# Mutating a nanobody against a bacterial PIN domain protein

Our target is a bacterial PIN domain-containing protein. The site is mostly helical, with a few loop residues, and mixes aromatic and aliphatic side chains with acidic ones.

Here is the target: MIAADTSAWVDYSKGVESSCSKHLEAAIFDGSLTMPAPVLFEILSAPGLTKEAEKSILELPRLEITTGFWDRAGRLRRAILKIGLKARSMDCLIAQNCIDHGIGLIASDRDFRHYLKFGLKIV

And here is the starting nanobody: DVQLVESGGGSVQAGGSLRLSCAASGRTSDIYHMAWFRQAPGKEREFVVAIRWSSGSASYADSVKGRFTISVDNAKDTVYLQMNSLKPEDTAVYYCAAPDEIPVSRKDIKYWGLGTQVTVSS

Here is the predicted structure of the unmutated complex.
């Protein structure tokens, strides 16, 4: 099972052909895709989301929020900020959700590399 | 509606090559992708490759990267799968398939061919 960052979904939906959007495409067809809760939040926020796409998105397996998730995510963000690196709140929530489940993340945003030492797998 | 017909299956020894075709008669502009799946006896149907009709851009399963090449002929509404360096593990029924829109889930794949047998002997 594999997850994808919101930007990979955006590129895919716009027909942008990047390594991430192609990797997401393969994961869709092979049925190995899981949905991080923060990514689901961002996708469902899109004004142009059709009812058909929403139905299919909601049926994807999800990375459920586990006990202590919010504490771990907050501490993760603090650890990165303390060493002078960027750590956007949403990226941190996505990274912690994937770390908690041991799920690799399709992502092109270089800021996700800050999370590798904390157990994030970028694929 | 689109109808998908595979051809080009057969028997080959390990290390050999085969070329599959999928004719997509009745394809409309709503059909943006074509994909190949395969199913070995006793196994679930597994993804092989997908291609976009418009750009020819392809996304391969890891197990076939570097050995299989997909292409499209838009004038004939036909997709080709060149399979090189075949292994006994590639033995399966190969199906072409298409979603009728841009898919977000494997469940969005609507159209399936009847399949063509590929047998790779050691």

Numbering runs sequentially along each chain, without an antibody scheme. Every structure and outcome we discuss comes from computational prediction of the interface, and none is measured.

At the start, target F29 lies among nanobody residues H33, A35, F37, F47, A50, P99, P103, R106 and I109. CDR2 meets target E17, K22 and E25, while CDR3 reaches target W9, Y12 and S56. Each design is built from the best design so far and compared with it.

## P99T/R106E

We begin with P99T/R106E in CDR3, and predicted binding is far weaker. Beforehand, P99 rests against target F29, while R106 hydrogen-bonds to the backbone of target I28 and D30 and touches F29 and G31. Afterward, the nanobody cannot be placed reliably. A glutamate near target D30 may be repelled, but this design cannot separate the mutations. We keep the starting sequence.

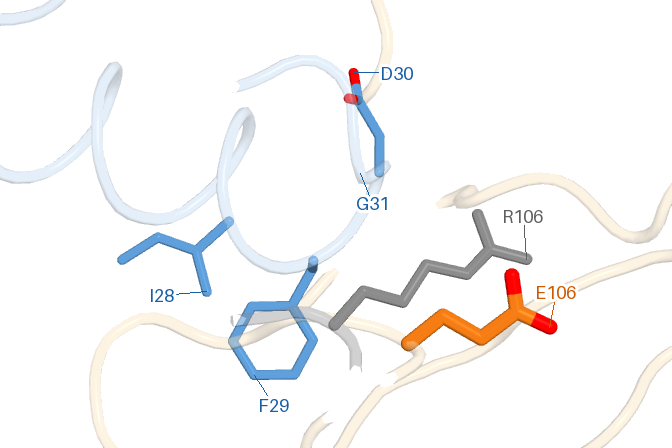
R106E, laid onto the earlier pose, with the old side chain gray, the new one orange and target I28, F29, D30 and G31 blue. In every panel, a dashed line is a polar contact in that particular model; only those that persist from model to model count as bonds in the text.

## D100T

With D100T in CDR3, predicted affinity rises. Neither side chain holds a lasting contact with the target, so contacts do not explain the gain, though shedding a negative charge may suit an acidic site. We carry D100T forward.

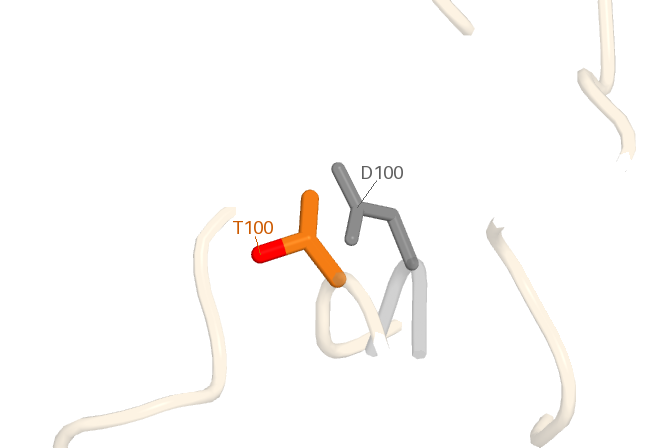
D100T, with no target residue near enough to draw.

## S54K/R106E

S54K/R106E is computed to be strongly unfavorable. S54, in CDR2, has no stable contact to lose, whereas R106 holds the target from I28 to G31. The mutant has no dependable binding geometry. R106E is common to both failed pairs, which casts suspicion on it.

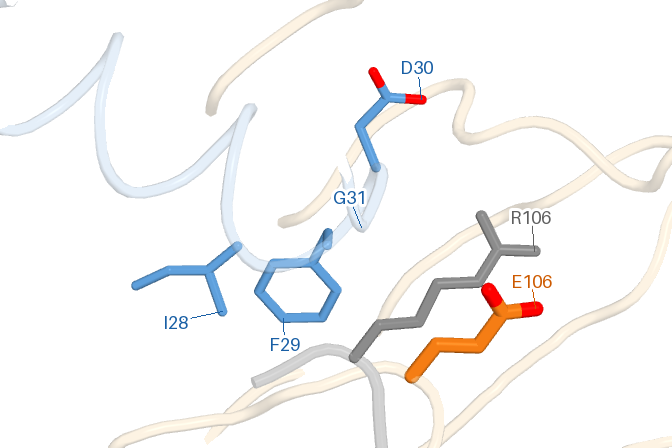
R106E, laid onto the earlier pose, beside target I28, F29, D30 and G31.

## A58F/S59D

Now take A58F/S59D in CDR2: the modelled interaction gets much weaker. A58 only grazes target K22, but S59 hydrogen-bonds to that residue's backbone and to target E25. With both replaced, no convincing complex emerges. Added bulk, added charge or both could be responsible.

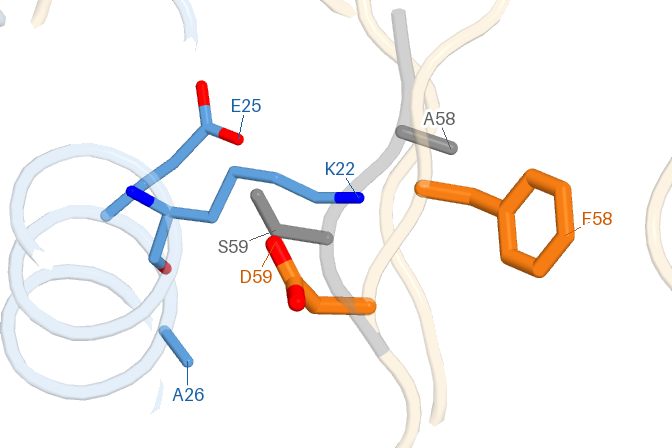
A58F/S59D beside target K22, E25 and A26.

## V104T

V104T, in CDR3, is disfavored by the calculation. Valine sits against target W9, S56 and I57, and threonine keeps only W9. The two are similar in size, so the likely problem is a hydroxyl replacing a methyl in a largely nonpolar patch.

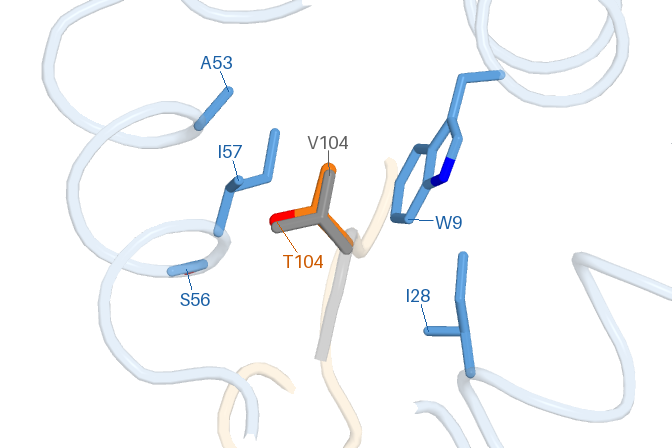
V104T among target W9, I28, A53, S56 and I57.

## S59D

With S59D alone, predicted affinity falls sharply. Where serine bonds to target K22 and E25, aspartate leaves the complex without a reliable arrangement, plausibly because its carboxylate repels E25. So S59D is enough to sink the earlier pair, and the effect of A58F remains unknown.

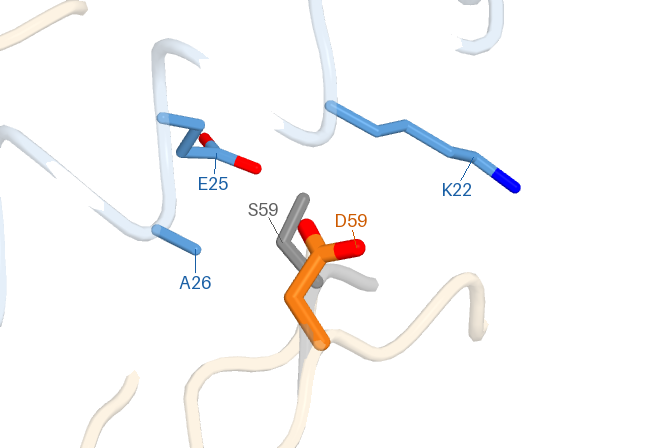
S59D beside target K22, E25 and A26.

## S54K

Predicted binding is weaker with S54K by itself. Neither residue engages the target steadily, but other contacts shift: S55 gains a hydrogen bond to target E17, R52 loses one to the backbone of target Y12, and R106 leaves target F29. The cost appears indirect. It is also milder than that of S54K/R106E, so R106E adds harm in that pair.

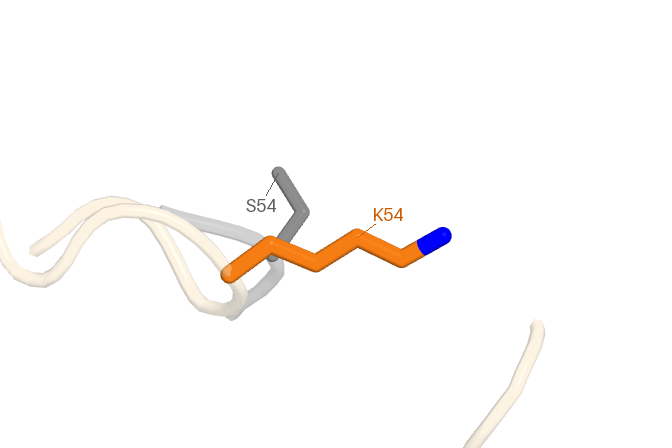
S54K, with no target residue within drawing range.

## D108K

The charge reversal D108K, in CDR3, is heavily disfavored by the calculation. Both aspartate and lysine hydrogen-bond to target S56, so the contacts leave this loss unexplained. Notice that preserving a hydrogen bond does not make a substitution safe.

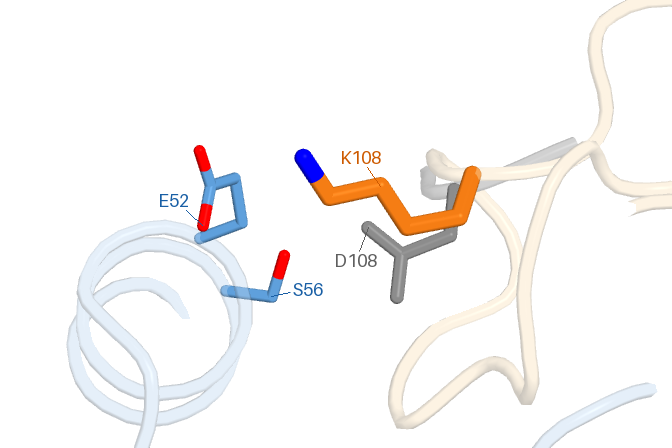
D108K near target E52 and S56.

## P99L

P99L makes the modelled interaction far weaker. Leucine still lies against target F29, as proline does, but A35 loses its contact with that ring. S59 also loses its bond to target K22, and new contacts from H33, R52 and S55 do not compensate. Perhaps leucine is too bulky for the space around F29.

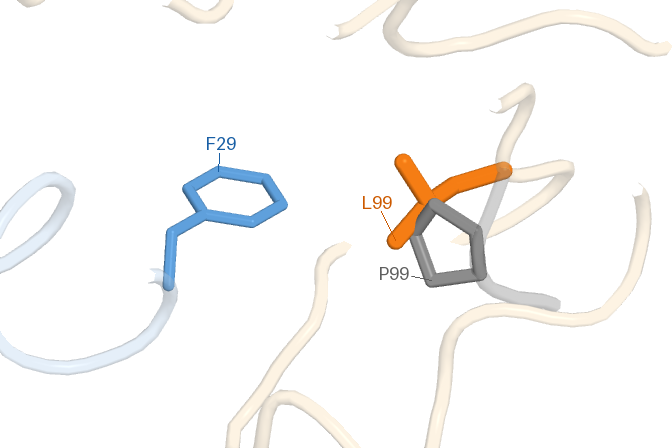
P99L beside target F29.

## S59Y/V104W

For S59Y/V104W, predicted affinity falls steeply. Tryptophan keeps valine's partners and adds target Y12, S13 and A53. Tyrosine leans on target K22 but gives up serine's hydrogen bonds to K22 and E25. We cannot assign the loss to either mutation, but a wider footprint at position 104 does not rescue the pair.

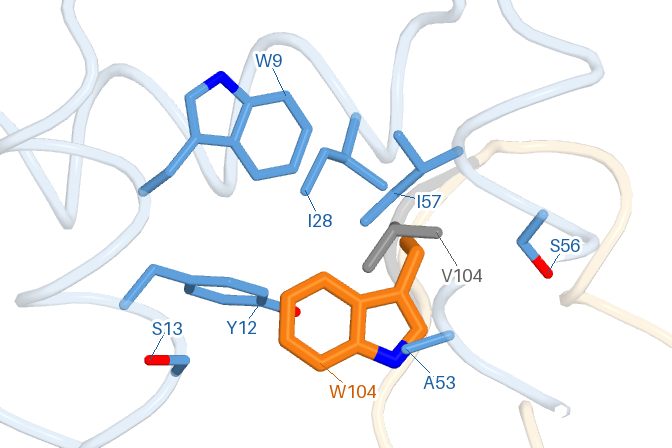
V104W among target W9, Y12, S13, I28, A53, S56 and I57.

## H33S

In CDR1, H33S is computed to be unfavorable. Histidine does two jobs, hydrogen-bonding to target E25 and pressing against target F29. Serine merely brushes F29 and is probably too short for either job.

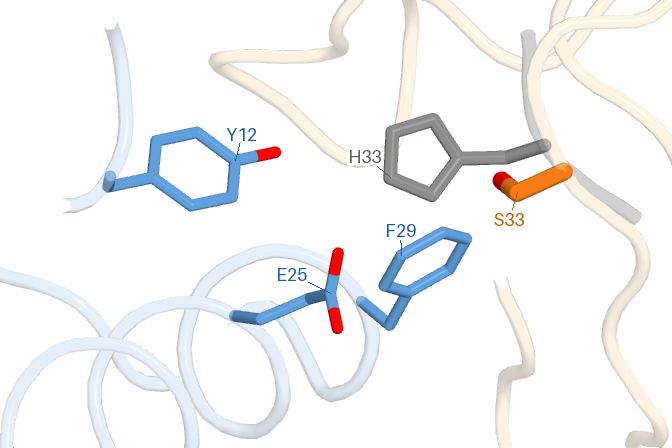
H33S near target Y12, E25 and F29.

## H33R/P103M

Predicted binding is much weaker with H33R/P103M. Before the change, H33 bridges target E25 and F29, while P103 touches F29 and bonds through its backbone to target Y12. Afterward there is no trustworthy placement. Arginine may crowd the site, or losing proline may loosen CDR3; we cannot tell which.

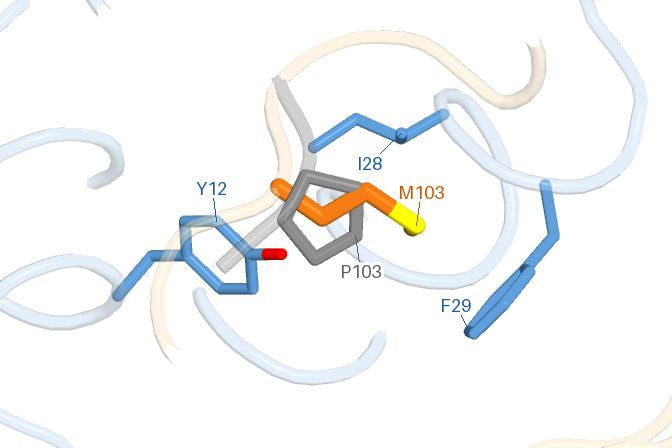
P103M beside target Y12, I28 and F29.

## S105Y

S105Y, in CDR3, is computed to be highly unfavorable. Serine only skims target I28, S56 and L60, whereas tyrosine settles against E59, L60 and P61. Meanwhile, P99 loses target F29 and R52 loses its bond to target Y12. The ring may win its peripheral contacts by shifting the loop off more central ones.

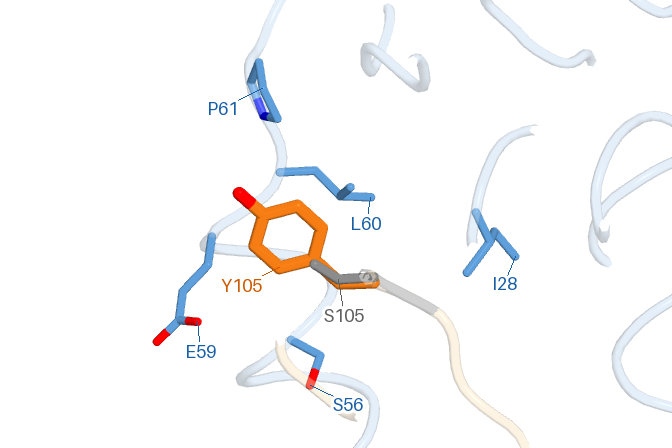
S105Y near target I28, S56, E59, L60 and P61.

## S54K/P99T

With S54K/P99T, the modelled interaction gets stronger. Position 54 still has no steady partner, and threonine touches target F29 more lightly than proline does. Elsewhere, R52 moves its backbone partner from target Y12 to G15 and meets E17, and H33 gains packing against target E25. S59 and R106 lose some packing.

These trades offer no clear explanation. Since S54K alone is disfavored, adding P99T is what turns the result, but we never see P99T by itself. Both mutations join D100T in the best design so far.

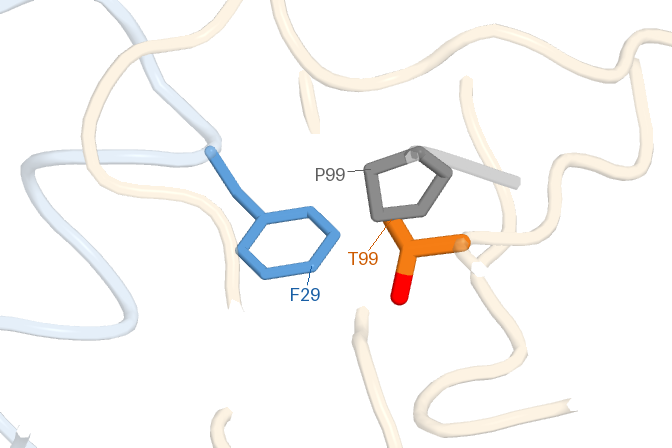
P99T beside target F29.

## A50Y/S105E

Predicted affinity falls with A50Y/S105E. In CDR2, tyrosine keeps alanine's contact with target F29, adds A26 and hydrogen-bonds to E25, while S59 loses its own bond to E25. Glutamate meets target S56 more firmly than serine does but sits close to the like-charged E59, and R106 loses its backbone bond to target I28. Either competition for E25 or charge repulsion could explain the loss, and we drop both mutations.

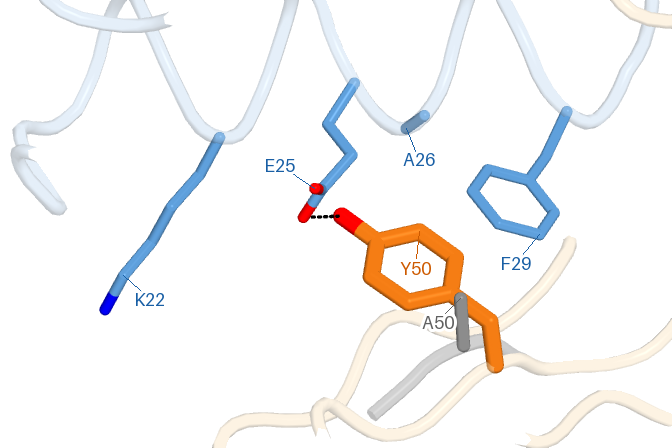
A50Y beside target K22, E25, A26 and F29.

## M34V

M34V, in CDR1, leaves predicted binding essentially unchanged. Neither residue makes a persistent target contact, which fits a position that usually points into the nanobody's core. We keep methionine.

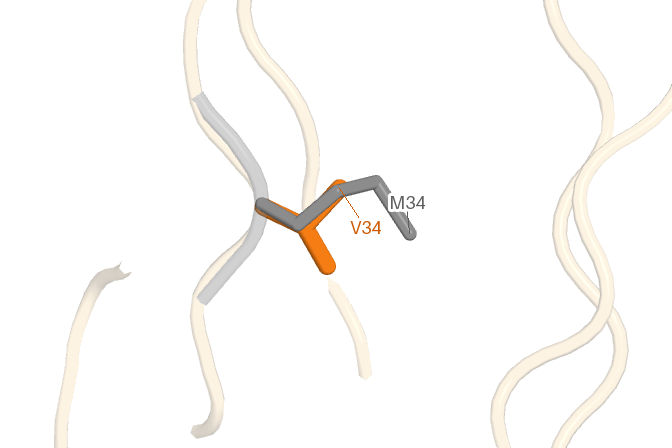
M34V, with no target residue close enough to show.

## Y32H

Y32H, also in CDR1, is favored by the calculation. Tyrosine just grazes target G15, and histidine has no stable contact, so the benefit is probably indirect. R52 returns to the backbone of target Y12, leaving G15 and E17. The A58 backbone gains a hydrogen bond to target K22, and S59 takes over from H33 in packing against target E25. We carry Y32H forward.

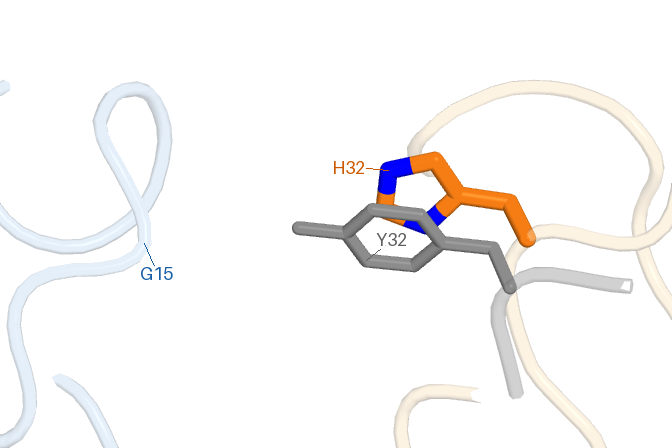
Y32H near target G15.

## I102L

Predicted affinity stays about level with I102L in CDR3. Both isomers lie against target Y12 and S13, suggesting that this spot tolerates either branching pattern. We keep isoleucine.

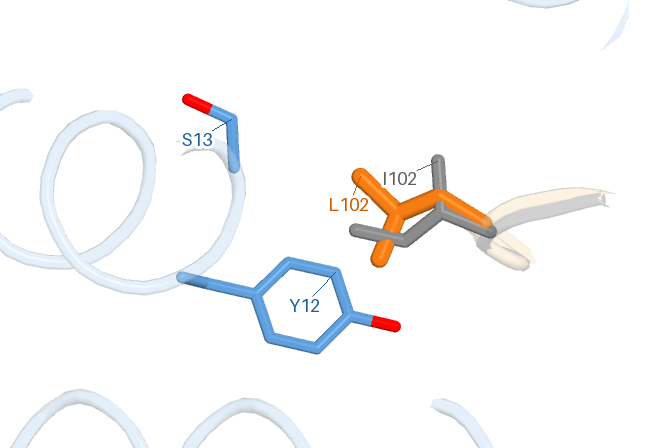
I102L beside target Y12 and S13.

## Y32H/S54K/P99T/D100T

The best design overall carries Y32H/S54K/P99T/D100T. Its interface is confidently modelled, and its predicted binding is far stronger than at the start.

Here is its sequence: DVQLVESGGGSVQAGGSLRLSCAASGRTSDIHHMAWFRQAPGKEREFVVAIRWKSGSASYADSVKGRFTISVDNAKDTVYLQMNSLKPEDTAVYYCAATTEIPVSRKDIKYWGLGTQVTVSS

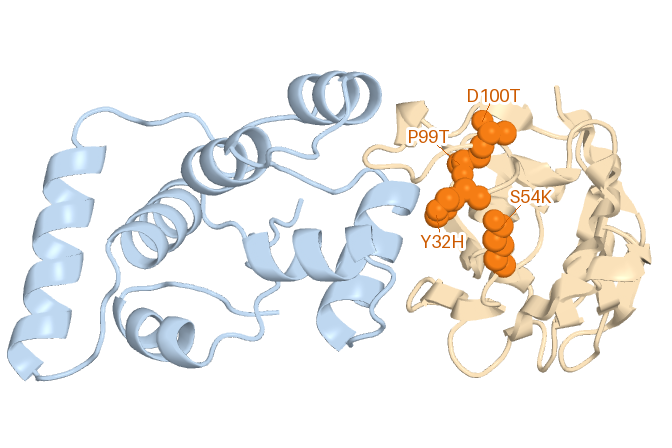
The final complex, with the target pale blue, the nanobody pale orange and the mutated side chains as orange spheres.

So what does this target want? The predictions favor a snug enclosure for target F29, built from small A35 and A50, the rings of H33, F37 and F47, and nonpolar P103 and I109. Around target E25, they favor hydrogen-bond donors and positive charge: H33, S59 and the salt-bridging R52. In CDR3, they favor a compact nonpolar valine at 104 against target W9 and I57, a small serine at 105, arginine at 106 along the target's backbone, and aspartate over lysine at 108. Position 102 accepts isoleucine or leucine.

They disfavor acids at 59 and 106, beside the target's own acids, along with serine at 33, threonine at 104 and bulky replacements at 99 or 105. The computed gains come from residues that end up with little or no target contact. The predictions therefore favor preserving the central contacts and varying the residues around them, in combination as well as singly.